The surface that this antibody covers on its target, a glyoxalase-like domain-containing protein from Micromonosporaceae, consists largely of a short β-strand and the loops around it. It offers backbone hydrogen-bonding groups and a mixture of nonpolar, polar and charged side chains. All structures and binding effects described here are computed estimates, untested by experiment.

Target sequence: MSERFVIHLPVVANDLLSAQRLARVVAHWTHVLPQTEPGGATVSREDDQNVRHWVFCDRIMDGGRRCLLRPDHDGACSRRPGRR

Starting antibody Fv: VH: EVQLVESGGGLVQPGGSLRLSCAASGFTISNYKMNWVRQAPGKGLEWVGEIDGFVSGGTTHYAESVKGRFTISRDDSKNSLYLQMNSLKTEDTAVYYCARNGFINTRYLILNTGMDPWGQGTTVTVSS VL: DIVMTQTPLSLSVTPGQPASISCKSSQSLVESEGHTLLNWVLQKPGQSPQRLIYEASKRDSGVPDRFSGSGSGTDFTLKISRVEAEDVGVYYCMQFRKRSTFGQGTKLEIK

Binder residues carry the prefix H: for the heavy chain or L: for the light chain, and target residues have no prefix. Numbering is sequential along each chain and follows no antibody scheme.

In the starting model, CDR-H3 runs alongside target residues Asn50 to Trp54, CDR-H2 rests against Arg4, Val6 and Arg52, and CDR-L1 lies near Arg45 and Asp48. Each variant is made from and compared with the current lead, initially the starting design.

## Variant 1: H:Tyr108, H:Ile110 and L:Glu31

When introduced together, phenylalanine in place of H:Tyr108, glycine in place of H:Ile110 and aspartate in place of L:Glu31 are predicted to impair binding. In the lead, H:Tyr108 pairs its backbone with Trp54 and leans on Pro71, while H:Ile110 pairs with Arg52 and packs against Arg52 and Trp54. L:Glu31 touches Val51, close to the like-charged Asp48.

The variant cannot be placed reliably on the target, so its contacts are unknown. Glycine removes a packing side chain and may loosen the paired backbone, but no single replacement can be blamed.

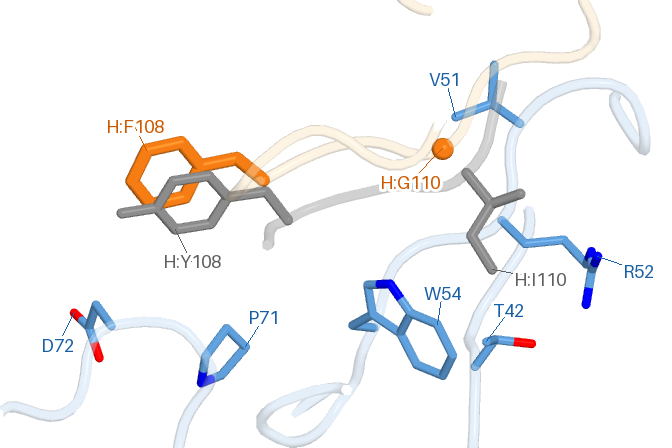
Phenylalanine at H:108 and glycine at H:110 are overlaid on the lead's pose near Arg52, Trp54 and Pro71, with old side chains gray, new ones orange and target residues blue. These views use one predicted model apiece and draw its polar contacts as dashes; the text follows the consensus of the predictions, so the two can differ.

## Variant 2: H:Asn105

Applied to the current lead, glycine in place of H:Asn105 is expected to disfavor binding. This CDR-H3 asparagine hydrogen-bonds to Trp54 and Asp58 and also lies against the tryptophan. The variant has no dependable bound model, but losing the amide and adding backbone flexibility are both plausible costs.

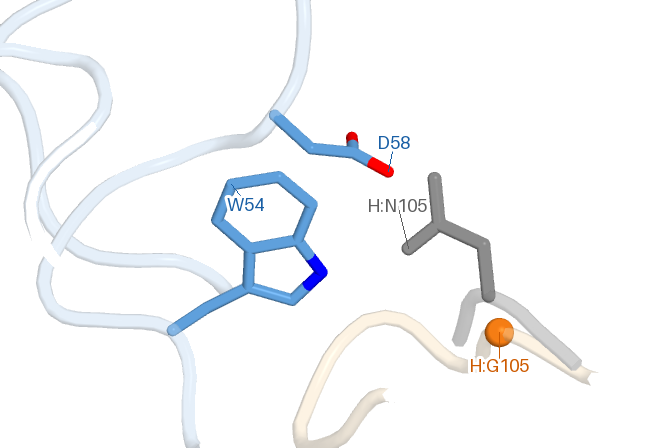
Glycine in place of H:Asn105 is shown with Trp54 and Asp58.

## Variant 3: H:Asn112

If we introduce glutamine in place of H:Asn112, the prediction is looser binding. The asparagine sits against Asn50, making a backbone-to-backbone hydrogen bond and a further hydrogen bond to it. Glutamine keeps the amide but carries it one methylene farther out. The resulting pose is uncertain, though the outcome suggests that side-chain length matters here.

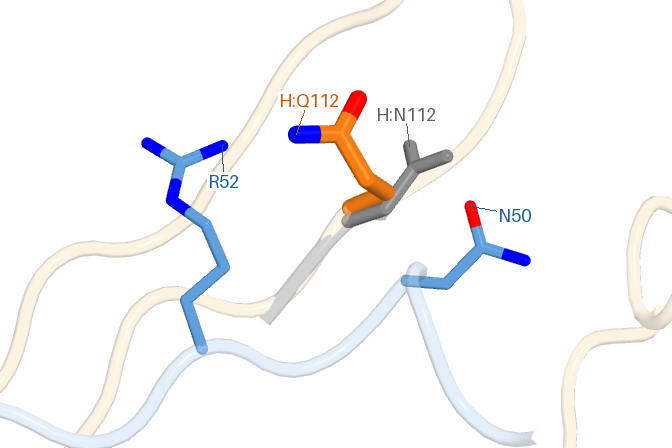
Glutamine in place of H:Asn112 is shown with Asn50 and Arg52.

## Variant 4: H:Tyr108, H:Leu109 and L:Glu31

Between the current lead and a variant with arginine in place of H:Tyr108, isoleucine in place of H:Leu109 and tyrosine in place of L:Glu31, neither is clearly the better predicted binder. Arginine keeps the backbone pairing with Trp54 and trades packing on Pro71 for a salt bridge to Asp72. Isoleucine covers Val51 and His53 as leucine does. Tyrosine removes the negative charge beside Asp48 and lies against both that residue and Val51.

Nearby, however, L:Ser32 loses its hydrogen bonds to Asp48. Gains and losses may cancel, and the replacements are not kept.

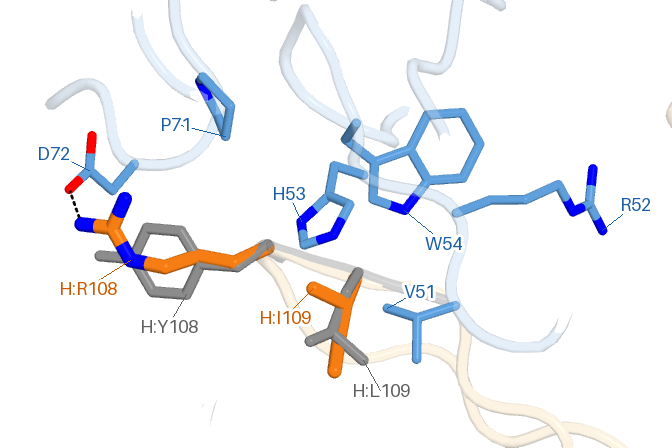
Arginine at H:108 and isoleucine at H:109 are shown with Val51, His53, Trp54, Pro71 and Asp72.

## Variant 5: L:Phe96

With tyrosine in place of L:Phe96, the complex shows essentially unchanged computed binding. The CDR-L3 phenylalanine only grazes Asn50, whereas the tyrosine variant makes a backbone hydrogen bond to it. The added hydroxyl appears to be tolerated, but the new bond brings no evident advantage, and phenylalanine stays.

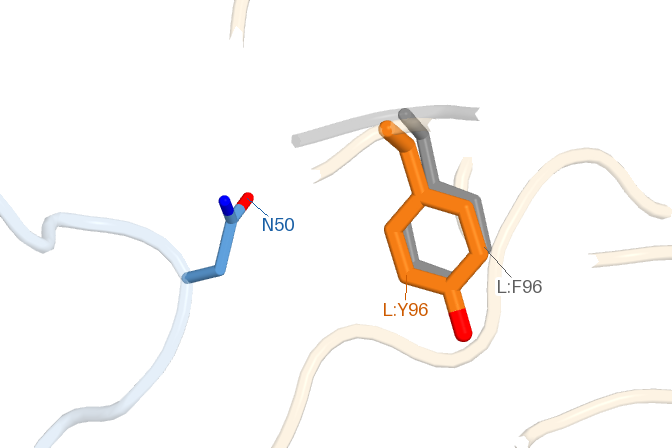
Tyrosine in place of L:Phe96 is shown beside Asn50.

## Variant 6: H:Asn31, H:Ser56 and H:Asn112

The net result of leucine in place of H:Asn31, arginine in place of H:Ser56 and leucine in place of H:Asn112 is poorer predicted binding. In the lead, H:Asn31 in CDR-H1 and H:Ser56 in CDR-H2 make only glancing contact with Arg4 and His8, respectively, while H:Asn112 is closely engaged with Asn50.

No trustworthy pose emerges for the variant. Leucine cannot supply the side-chain hydrogen bonding of H:Asn112, which is a reasonable explanation, although the other replacements may contribute.

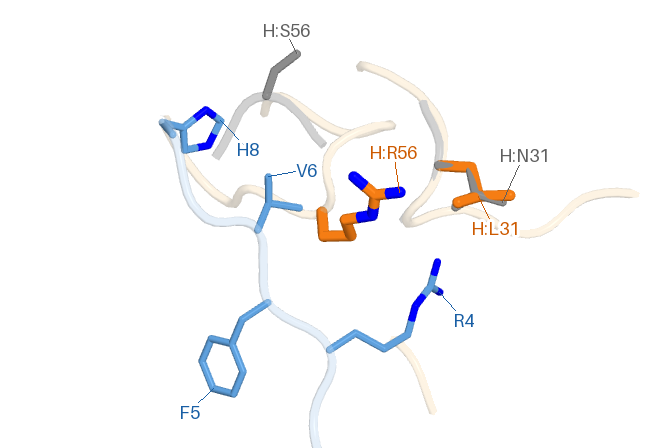
Arginine at H:56 and leucine at H:31 are overlaid on the lead's pose near Arg4, Phe5, Val6 and His8.

## Variant 7: H:Thr106

When introduced into this binder, glycine in place of H:Thr106 impairs predicted binding. This CDR-H3 threonine hydrogen-bonds to Trp54 through its backbone. Glycine could in principle do the same, but its bound arrangement is unresolved. The threonine side chain may help hold the loop in a shape that presents this bond.

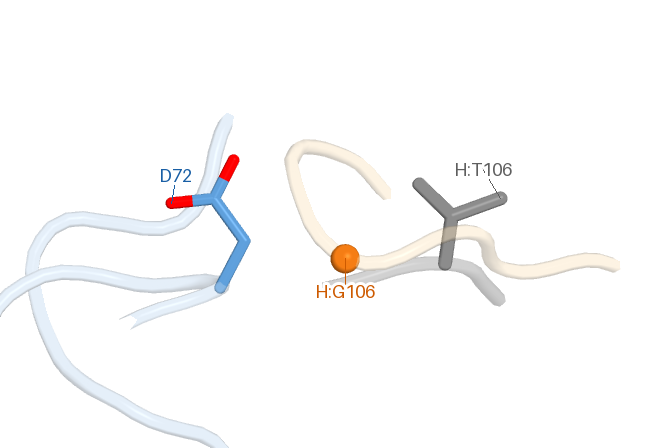
Glycine in place of H:Thr106 is shown with Asp72.

## Variant 8: L:Phe96

Applied to the current lead, glutamine in place of L:Phe96 is predicted to disfavor binding. The slight original contact with Asn50 does not explain this, and the variant's contacts cannot be assigned. Since tyrosine is tolerated, an aromatic ring may be needed to support the neighboring binder loops.

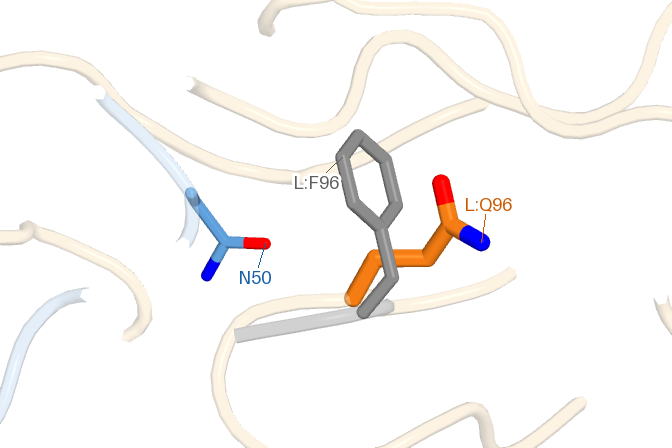
Glutamine in place of L:Phe96 is overlaid on the lead's pose beside Asn50.

## Variant 9: H:Thr106

If we put phenylalanine in place of H:Thr106, we can expect looser binding. The model is too uncertain to show whether the backbone bond to Trp54 survives. Both removing the side chain and enlarging it are unfavorable, which suggests a local preference for threonine's size or polarity.

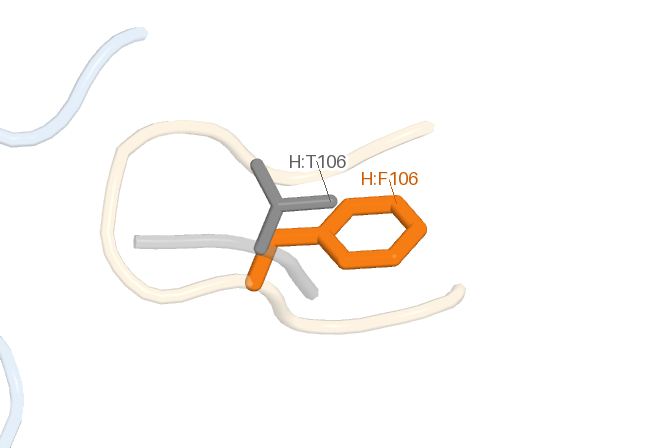
Phenylalanine in place of H:Thr106 is shown with no target residue near enough to draw.

## Variant 10: H:Leu109

Of the current lead and the variant with valine in place of H:Leu109, neither is predicted to bind appreciably better. The smaller side chain still contacts Val51 and His53. Elsewhere, H:Ser56 gains packing and a hydrogen bond with Gln49, while L:Ser32 loses its bonds to Asp48 and L:Glu33 its salt bridge to Arg45. Position H:109 seems to accept several branched aliphatic residues, and the lead retains leucine.

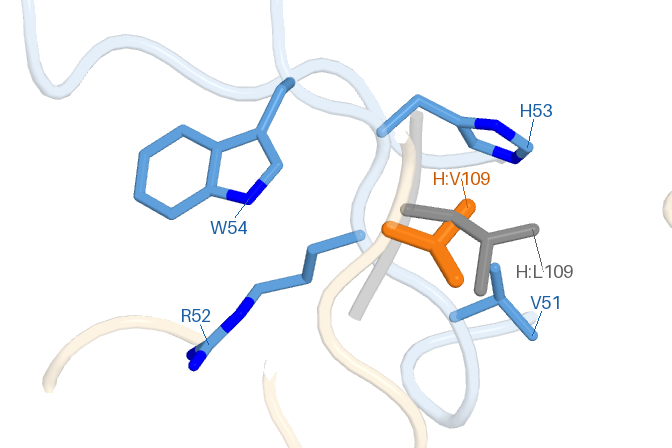
Valine in place of H:Leu109 is shown with Val51, Arg52, His53 and Trp54.

## Variant 11: L:Phe96

With serine in place of L:Phe96, the complex shows impaired computed binding. There is little direct contact with Asn50 to lose, and no reliable new pose to inspect. Serine, like glutamine, lacks the ring, so the result fits a structural role for an aromatic residue.

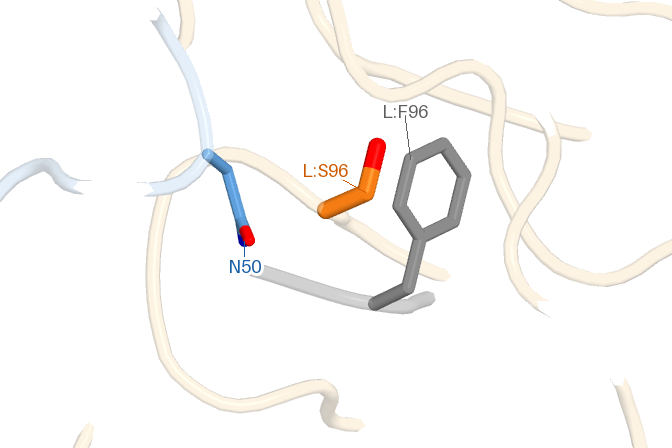
Serine in place of L:Phe96 is shown beside Asn50.

## Variant 12: H:Thr106

For isoleucine in place of H:Thr106, the verdict is poorer predicted binding. The fate of the backbone bond to Trp54 is again unclear, because the complex is not modeled with confidence. Isoleucine shares threonine's β-branching but is larger and has no hydroxyl, so branching alone appears insufficient.

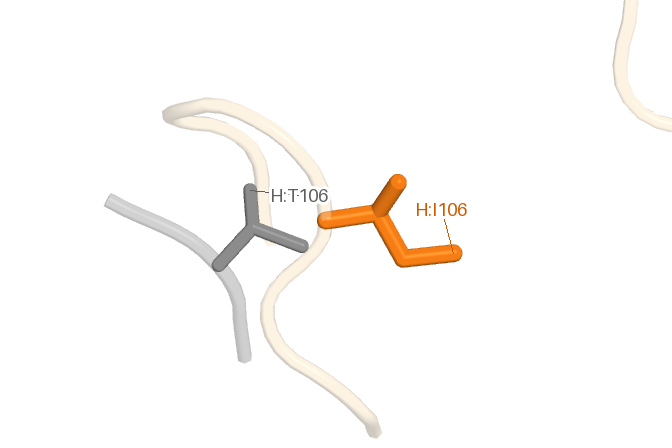
Isoleucine in place of H:Thr106 is shown with no target residue within drawing range.

## Variant 13: H:Ser56

When introduced into this binder, glycine in place of H:Ser56 improves predicted binding. Both residues merely brush His8, so the contacts do not account for the gain. Glycine can adopt backbone angles that are unfavorable for serine and may let CDR-H2 settle more comfortably. This variant becomes the current lead.

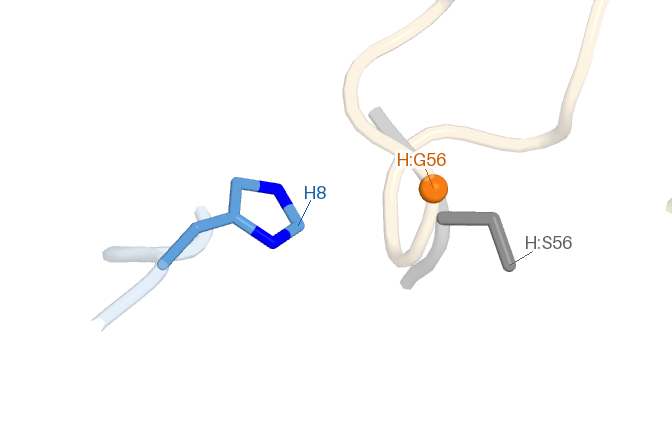
Glycine in place of H:Ser56 is shown with His8.

## Variant 14: H:Gly53

Applied to the current lead, aspartate in place of H:Gly53 is predicted to favor binding strongly. The CDR-H2 glycine has no consistent target contact, whereas aspartate forms a salt bridge with Arg52. That arginine already pairs with CDR-H3 through its backbone, and giving its positive side chain an acidic partner probably explains the large gain. The replacement is carried forward alongside H:Gly56.

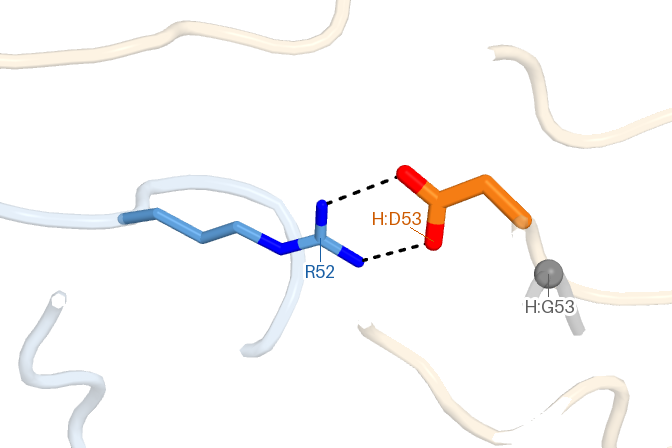
Aspartate in place of H:Gly53 is shown with Arg52.

## Variant 15: H:Arg107, L:Glu31 and L:Leu37

If we introduce proline in place of H:Arg107, asparagine in place of L:Glu31 and tyrosine in place of L:Leu37, the prediction is tighter binding. Asparagine gives up the glutamate's contact with Val51 but exchanges a like-charge encounter with Asp48 for a hydrogen bond. Tyrosine preserves the leucine's contact with Asn50 and adds both packing and a hydrogen bond to Asp48. Proline, like the arginine before it, only skims the target around Trp54 and Pro71, though it may stiffen CDR-H3.

Elsewhere, L:Glu33 gains a hydrogen bond to His53, H:Ile110 loses its packing against Arg52, and L:Ser32 loses contact with Arg45. A better chemical match to Asp48 plausibly helps, but the individual contributions cannot be separated. All three replacements enter the lead.

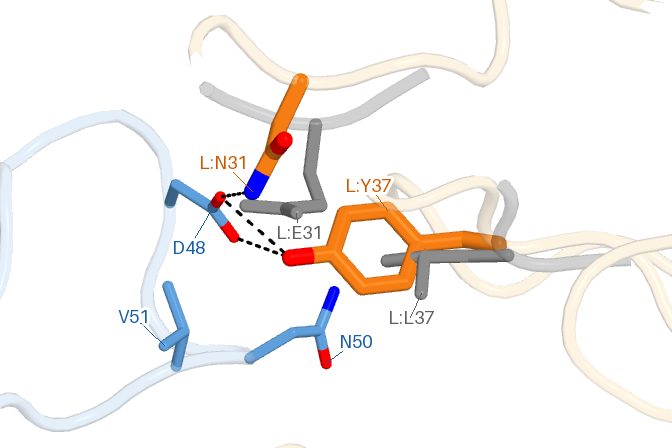
Tyrosine at L:37 and asparagine at L:31 are shown with Asp48, Asn50 and Val51.

## Variant 16: H:Gly56, H:Tyr108 and L:Glu33

With serine in place of H:Gly56, isoleucine in place of H:Tyr108 and aspartate in place of L:Glu33, the complex shows greatly impaired computed binding. In the lead, H:Gly56 lightly touches His8 and Arg52, and H:Tyr108 pairs with Trp54 while resting on Pro71 and Asp72. L:Glu33 forms a salt bridge with Arg45 and a hydrogen bond with His53.

The variant yields no convincing pose. Serine reverses an earlier favorable replacement, isoleucine may cover Pro71 and Asp72 less well than a ring, and aspartate may be too short to reach the glutamate's partners. Their shares of the loss are unknown, and none is kept.

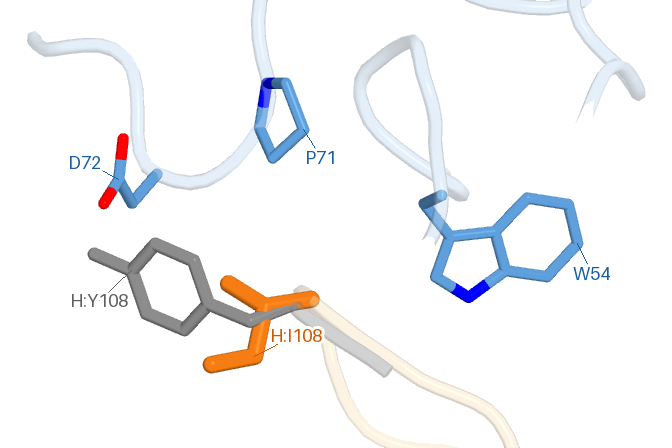
Isoleucine in place of H:Tyr108 is shown with Trp54, Pro71 and Asp72.

## The resulting design

Variant 15 ranks highest in the series, with predicted binding far better than that of the start and a confidently modeled interface. It carries H:Asp53, H:Gly56, H:Pro107, L:Asn31 and L:Tyr37.

Final sequence: VH: EVQLVESGGGLVQPGGSLRLSCAASGFTISNYKMNWVRQAPGKGLEWVGEIDDFVGGGTTHYAESVKGRFTISRDDSKNSLYLQMNSLKTEDTAVYYCARNGFINTPYLILNTGMDPWGQGTTVTVSS VL: DIVMTQTPLSLSVTPGQPASISCKSSQSLVNSEGHTYLNWVLQKPGQSPQRLIYEASKRDSGVPDRFSGSGSGTDFTLKISRVEAEDVGVYYCMQFRKRSTFGQGTKLEIK

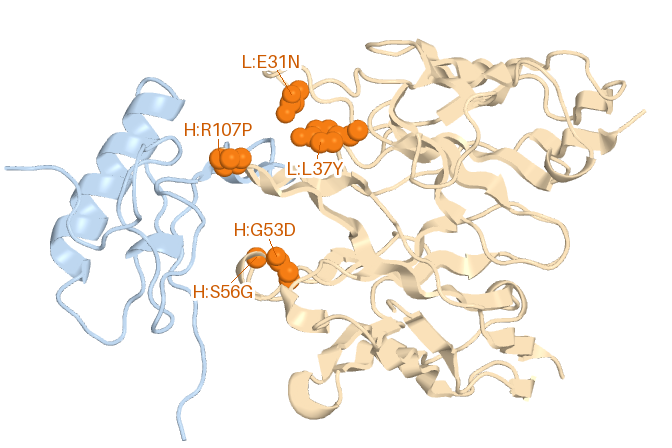
The whole final complex is shown with the target pale blue, the binder pale orange and the side chains that differ from the start as orange spheres.

The predictions favor a binder whose CDR-H3 pairs with the target backbone, joining H:108 to Trp54, H:110 to Arg52 and H:112 to Asn50. Within this loop they prefer asparagine at H:105 and H:112 and threonine at H:106. A branched aliphatic residue suits H:109, over Val51 and His53. Tyrosine at H:108 and isoleucine at H:110 supply further packing, although neither position is varied alone.

Around this core, the clearest predicted gain comes from aspartate at H:53 opposite Arg52, and glycine at H:56 also helps. Neutral hydrogen-bond donors at L:31 and L:37, facing Asp48, are favored as a group with proline at H:107. The best model also retains glutamate at L:33 to reach Arg45 and His53.

The predictions argue against glycine at H:105 or H:106, bulky nonpolar residues at H:106 and a longer amide at H:112. They also favor keeping an aromatic ring at L:96, even though that side chain makes little direct contact with the target.